Q: A methionine lies on a helix of the target, the lysozyme inhibitor LprI N-terminal domain-containing protein from Azospirillum. What suits the surface around it?

The target sequence: MRDRRKAILGGMVGVLLAGLGGPAAAQGAGACPKPQPLAVAEAGLRVHTQVMVRALMCKTVEEDRAAGRPTGRLEAPKGDTGRQAMDARQSAAMRAYAALTEHHRTRISGWEKDIIAKRGLGRFDRWRTEAASDIARREGRMSYGIDAEDFCESARGQVEALMRMSDGDLVKAVTDAWCVINPQPAKR

The starting minibinder, 67 residues long: MSESEKKFLKKVIRNIVLDLKYFLKIDKINVEEIIDKVVEEIEKKGELPKDKNELKVIIYLVVRRYI

A model of the two together, with the target as the first chain:
Amino acid sequence: MRDRRKAILGGMVGVLLAGLGGPAAAQGAGACPKPQPLAVAEAGLRVHTQVMVRALMCKTVEEDRAAGRPTGRLEAPKGDTGRQAMDARQSAAMRAYAALTEHHRTRISGWEKDIIAKRGLGRFDRWRTEAASDIARREGRMSYGIDAEDFCESARGQVEALMRMSDGDLVKAVTDAWCVINPQPAKR
Amino acid sequence: MSESEKKFLKKVIRNIVLDLKYFLKIDKINVEEIIDKVVEEIEKKGELPKDKNELKVIIYLVVRRYI
């Protein structure tokens, strides 16, 4: 008998790790300190932002497909010449991102409120913009040369995994992924 | 940033802002104010983002502030 839940849980942690820390995400698990609530909130919002970035990238792939242009491999941006903009409501990737946002609206809003309460709105806005900029640049570098259809299939899989979670499952998965990235040194 | 670069940037920003207005169902926004705010955010960085996805992300987050 195959246990689908075990496969889903293992995939969910892997899905989150790339959004949280890049190269350091492969560090082995050590004893996890109890994370500060703000660290979990920031990690959760970074995952949500990664989903947004991937949706915007895959909207571009959808635009190329609709125009009959080859989708090929993802490349470093060279400009927008010749592309026809697609209304975001026509983008399957953008619709999936919007549905995920609504599905976890309470949890995402709670994370935003927690950070705003501790740091103020101005520092939150600066942090969120810088985090999003960093994530967008990293996704472009990490995806360079990857087949566009494979990249977007992976992005869709990430959304589907997150959609299968309750808010409680999401918090646990984000916390576990944070712990993988931030292990305590092994005890001697 | 030159005036010609700024003019081109505002045109790109406007198209994205209008798309997000419909996507997020925002009925009452001042598109010109948002464009100015986005340009201000980019000028704080000291250079034009070369990554189109970074630009779209910045625009999205500025628009979200006015929901």

A: Each round makes substitutions in the best binder so far, called the template. Every effect comes from a model's assessment of the interface, so structures and outcomes alike are computed, not measured.

Q: What do aspartate in place of Asn15 and alanine in place of Val57 do?

A: Predicted affinity increases, making this the template. The starting binder has no reliable placement. Now Asp15, on helix 1, grazes target Ala85, while Ala57, on helix 3, brushes target Met52, Val53, Leu56 and Ala132. The smaller alanine may let its helix settle, though either substitution could be responsible.

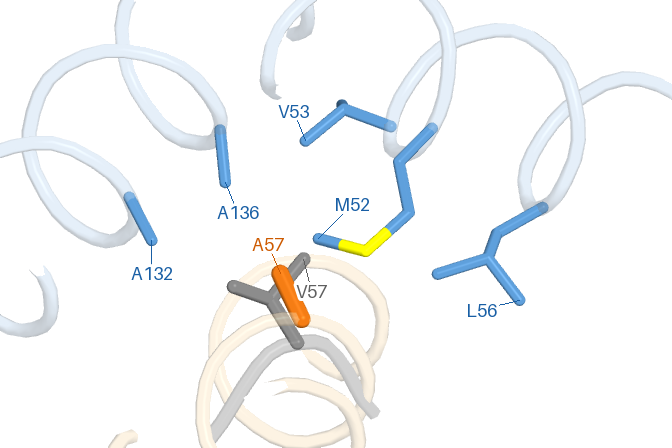
Alanine (orange) in place of Val57 (gray), with target Met52, Val53, Leu56 and Ala132 (blue). Only one of the repeated predictions is pictured each time, with dashes for its possible hydrogen bonds; the description keeps to bonds found in a majority of the models.

Q: And threonine in place of Tyr60, with alanine in place of Leu61?

A: The predicted effect is strongly negative. On helix 3, Tyr60 rests against target Met52 and Met94, and Leu61 against Met52 and Arg128. Shrinking both probably strips away hydrophobic packing, and the binder's placement becomes uncertain.

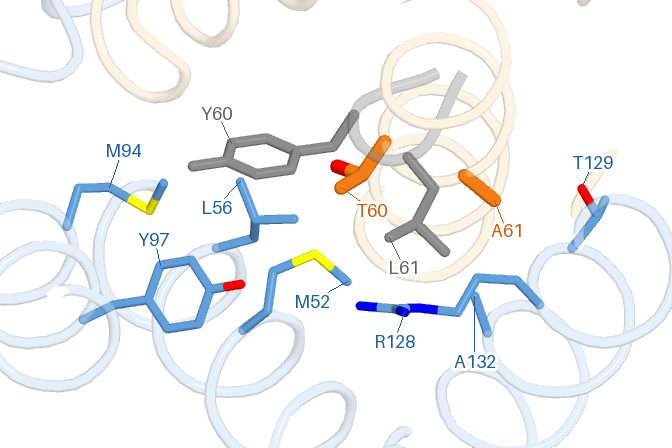
Threonine and alanine replacing Tyr60 and Leu61, with target Met52, Met94 and Arg128.

Q: Aspartate in place of Lys52 and glutamate in place of Asn53?

A: Predicted affinity decreases sharply. Lys52 forms a salt bridge with target Asp80, and Asn53 touches target Met57. The variant has no dependable pose, perhaps because an acid would repel Asp80.

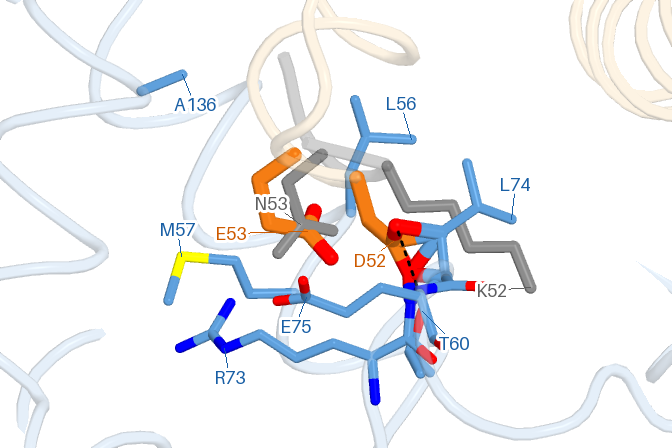
Aspartate and glutamate replacing Lys52 and Asn53, with target Leu56, Met57 and Thr60.

Q: What about arginine in place of Lys45 and phenylalanine in place of Glu54?

A: They are computed to be very unfavorable. Lys45, on helix 2, touches target Thr129. Glu54 hydrogen-bonds to target Ser133 and pairs with Arg137, and phenylalanine can do neither, which may explain why no clear pose emerges.

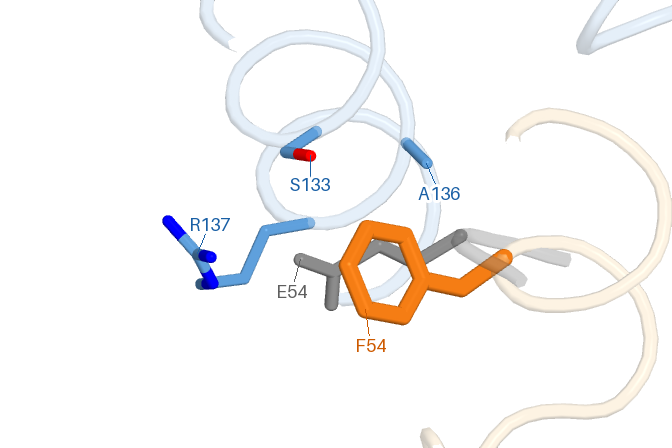
Phenylalanine replacing Glu54, with target Ser133 and Arg137.

Q: Alanine in place of Phe23, with tyrosine in place of Arg64?

A: This design is predicted to bind far more weakly. Phe23 lies against target Ala88, Met94, Arg95 and Ala98, while Arg64 pairs with target Glu112. With that ring and that charge removed, the model cannot place the binder reliably.

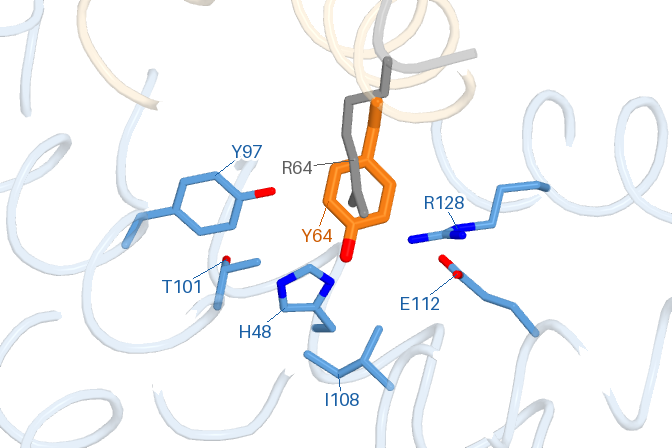
Tyrosine replacing Arg64, with target Glu112 and Arg128.

Q: Lysine in place of Asp51 and serine in place of Tyr60?

A: The pair is predicted to diminish binding greatly. Asp51, in a loop, touches target Pro77, and serine is probably too small to cover the methionines that Tyr60 reaches. The resulting pose is uncertain.

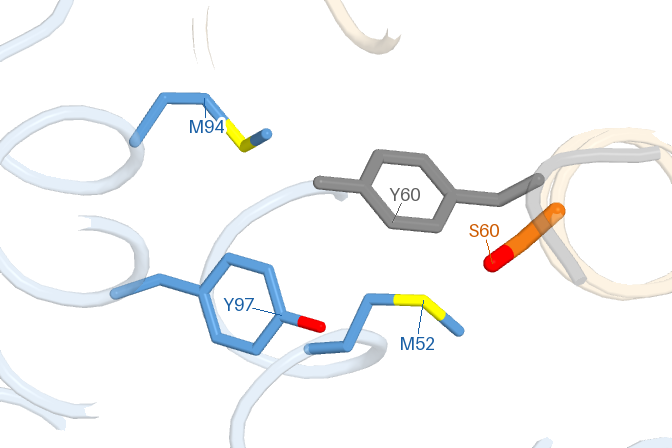
Serine replacing Tyr60, with target Met52 and Met94.

Q: How do valine in place of Asp19 and histidine in place of Lys45 fare?

A: Predicted affinity decreases steeply. Asp19 touches target Ala88 but sits near the like charge of target Asp87, and Lys45 meets target Thr129. Removing a repulsion might be expected to help, so these contacts don't explain why the pose is lost.

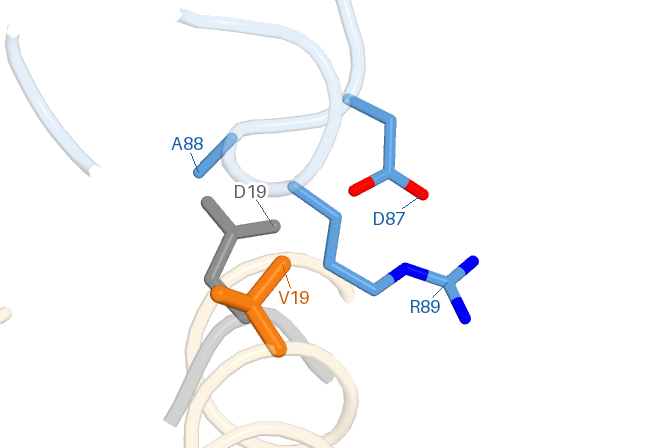
Valine replacing Asp19, with target Asp87 and Ala88.

Q: Leucine in place of Phe23 and serine in place of Asn53?

A: The predicted effect is heavily negative. Both side chains shrink, possibly loosening contact with target Met94 and Met57 respectively, and no trustworthy pose remains.

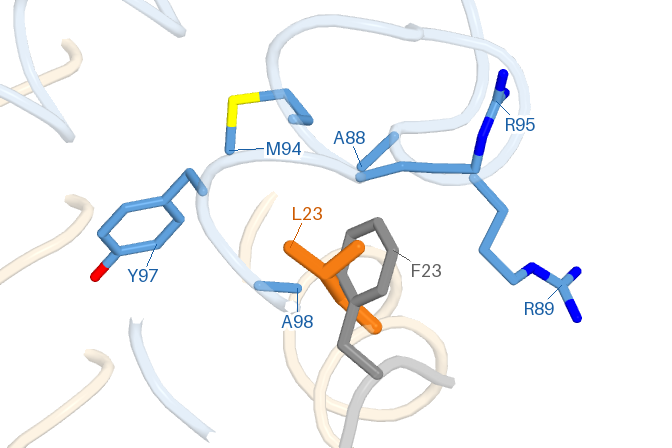
Leucine replacing Phe23, with target Met94, Arg95 and Ala98.

Q: Threonine in place of Glu54, with leucine in place of Arg64?

A: That is computed to be highly unfavorable. The charges that pair with target Arg137 and Glu112 disappear together, a plausible reason why the binder no longer settles.

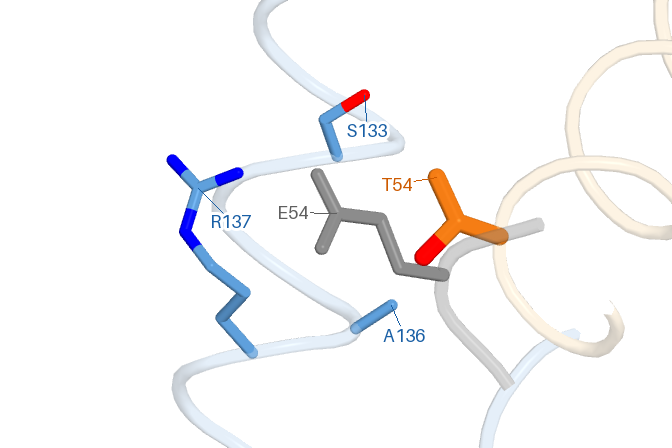
Threonine replacing Glu54, with target Ser133 and Arg137.

Q: Aspartate in place of Tyr22 and isoleucine in place of Phe23?

A: The variant is predicted to bind much more weakly. Tyr22 leans on target Arg89, beside the patch Phe23 covers. The pose becomes unreliable, perhaps for want of those two broad rings.

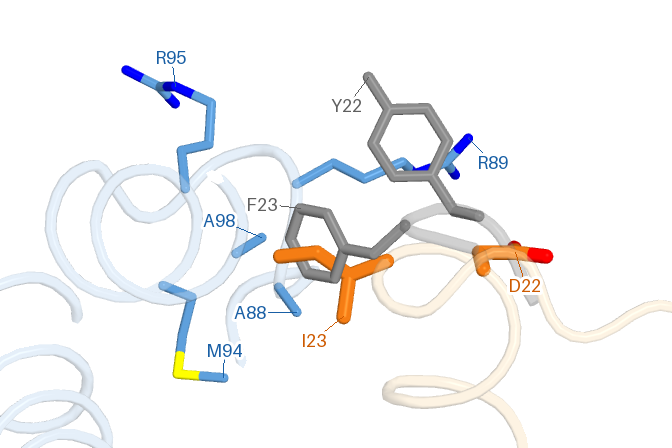
Aspartate and isoleucine replacing Tyr22 and Phe23, with target Arg89 and Met94.

Q: What about tyrosine in place of Asn53 and phenylalanine in place of Leu61?

A: They are predicted to boost binding greatly, and both enter the template. Where asparagine meets only target Met57, Tyr53 also reaches Leu56, Pro77 and Tyr144 and hydrogen-bonds to Thr60. Phe61 keeps target Met52 and Arg128 and adds Thr49 and Ala132. The rings seem to fill this largely nonpolar surface better. Meanwhile, target Asp80 switches its salt bridge from binder Lys52 to Lys11.

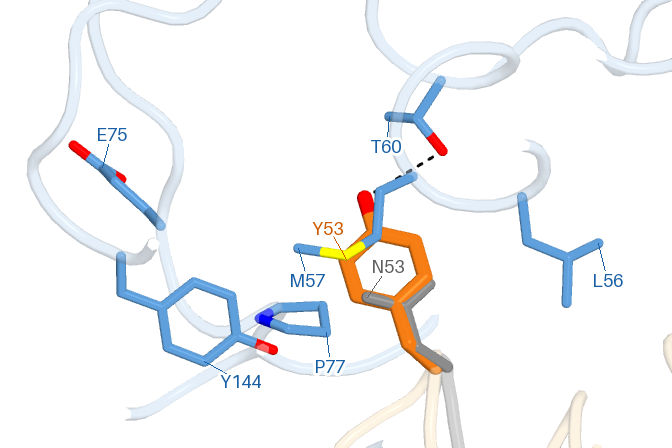
Tyrosine replacing Asn53, with target Leu56, Met57 and Thr60.

Q: Tyrosine in place of Phe8 and leucine in place of Phe61?

A: Predicted affinity decreases greatly. Phe8 rests on target Asp80, and leucine offers target Met52 and its neighbors less surface than Phe61 does. The pose turns uncertain, but this round cannot separate the two substitutions.

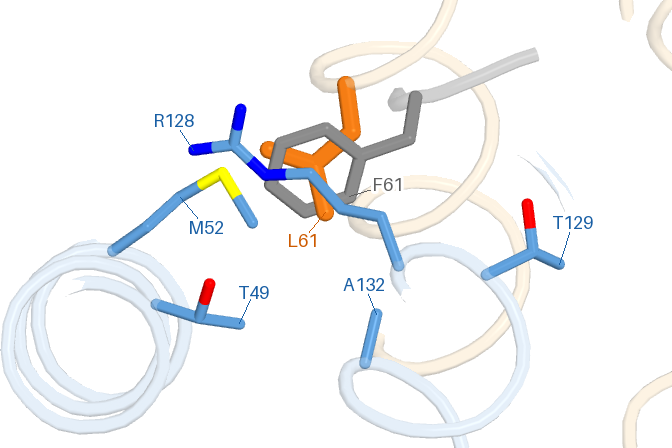
Leucine replacing Phe61, with target Thr49, Met52 and Ala132.

Q: Tyrosine in place of Phe8, now with asparagine in place of Tyr53?

A: The predicted effect is strongly negative. Tyr8 still touches target Asp80, but Asn53 keeps only target Met57, giving up the Thr60 hydrogen bond and wider packing. The salt bridge from binder Lys11 also goes. Either substitution may contribute.

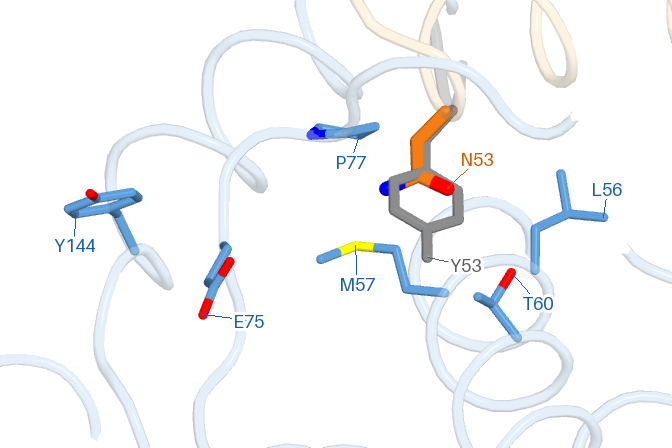
Asparagine replacing Tyr53, with target Met57 and Thr60.

Q: Asparagine in place of Tyr53 and threonine in place of Ala57?

A: Together they are computed to be very unfavorable, leaving no firm pose. The ring is gone, and threonine, branched like the original valine, may crowd target Ala132, which Ala57 sits against.

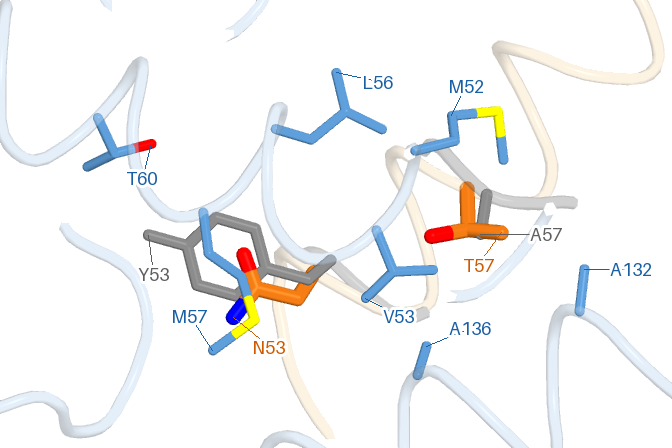
Asparagine and threonine replacing Tyr53 and Ala57, with target Leu56, Met57 and Ala132.

Q: Glycine in place of Tyr22 and arginine in place of Lys52?

A: These are predicted to diminish binding severely. Gly22 hardly reaches target Arg89, and glycine tends to destabilize helices. Lys52 touches target Pro77, whereas Arg52 approaches the like charge of target Arg83. Binder Phe8 and Lys11 also lose target Asp80, and new contacts with target Arg137 apparently don't compensate.

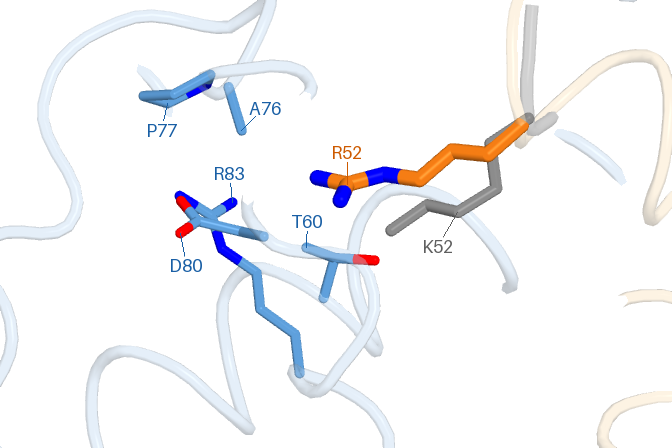
Arginine replacing Lys52, with target Pro77 and Arg83.

Q: Glutamate in place of Leu18 and phenylalanine in place of Asp19?

A: This design is predicted to bind more tightly and becomes the template. Leu18 has no lasting contact, but Glu18 forms a salt bridge with target Arg89. Phe19 removes an acid near target Asp87 and spreads across Ala88, Arg89, Met94, Tyr97 and Ala98, partly taking over from binder Phe23. Binder Asp15 also pairs with target Lys59. Charge matching and burial may both help.

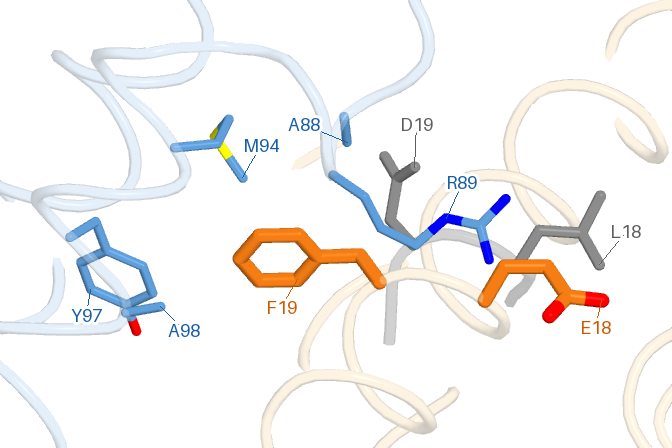
Glutamate and phenylalanine replacing Leu18 and Asp19, with target Arg89, Met94 and Tyr97.

Q: Tryptophan in place of both Phe19 and Phe61?

A: Predicted affinity decreases sharply, and the placement becomes doubtful. Both phenylalanines already nestle among target side chains, around Met94 and Met52 respectively, so at least one site may lack room for a larger ring.

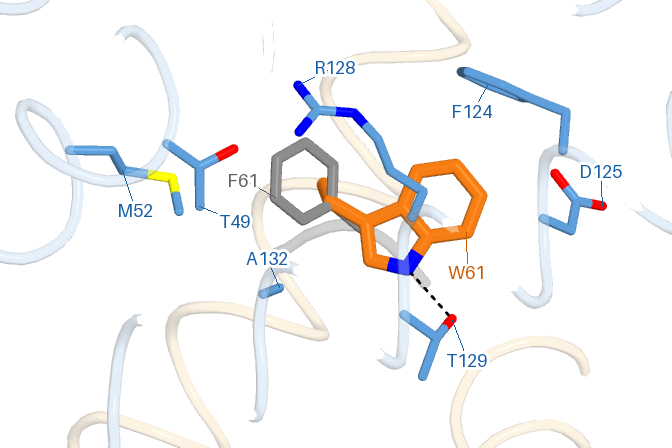
Tryptophan replacing Phe61, with target Thr49, Met52 and Arg128.

Q: Glutamate in place of Ser4 and leucine in place of Phe61?

A: Predicted affinity is essentially unchanged, so the template stays. Position 4 makes no lasting contact either way. Leu61 keeps target Met52 and Arg128 while losing Thr49 and Ala132. Leucine thus seems tolerable, which suggests that Tyr8 drives the earlier loss alongside Leu61, and Tyr53 much of the gain alongside Phe61.

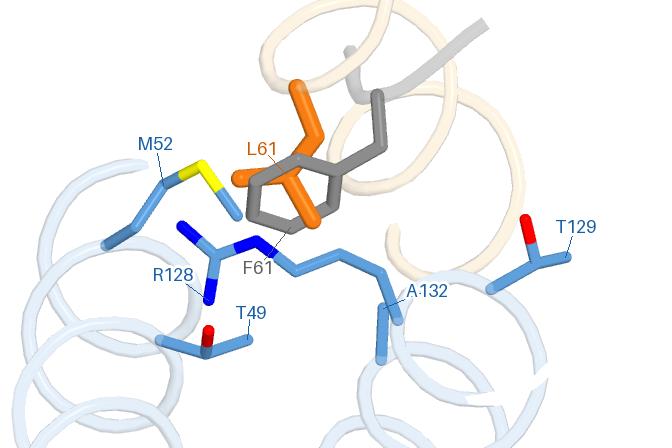
Leucine replacing Phe61, with target Met52 and Arg128.

Q: Which design is best overall?

A: The template carrying Asp15, Glu18, Phe19, Tyr53, Ala57 and Phe61, which has a confidently modelled interface and is predicted to bind far more tightly than the start.

Its sequence: MSESEKKFLKKVIRDIVEFLKYFLKIDKINVEEIIDKVVEEIEKKGELPKDKYELKAIIYFVVRRYI

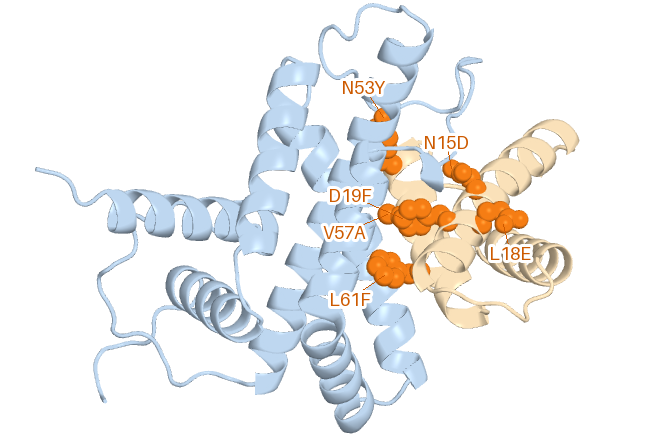
The final complex, with the target pale blue, the binder pale orange and substituted side chains as orange spheres.

Q: What does this target want from a binder?

A: On helix 3, the predictions favor tyrosine at 53 against target Leu56, Met57 and Thr60, a small residue at 57, and tyrosine at 60 with phenylalanine or leucine at 61 over target Met52. Binder Glu54 and Arg64 flank these, pairing with target Arg137 and Glu112. On helix 1, they favor rings at 19, 22 and 23 around target Arg89, and acids at 15 and 18 facing target Lys59 and Arg89.

They disfavor shrinking the rings at 22, 23, 53 or 60, removing the flanking charges, tyrosine at 8, aspartate or arginine at 52, and tryptophans at 19 and 61. Because the substitutions come in pairs, each single-position preference remains an inference.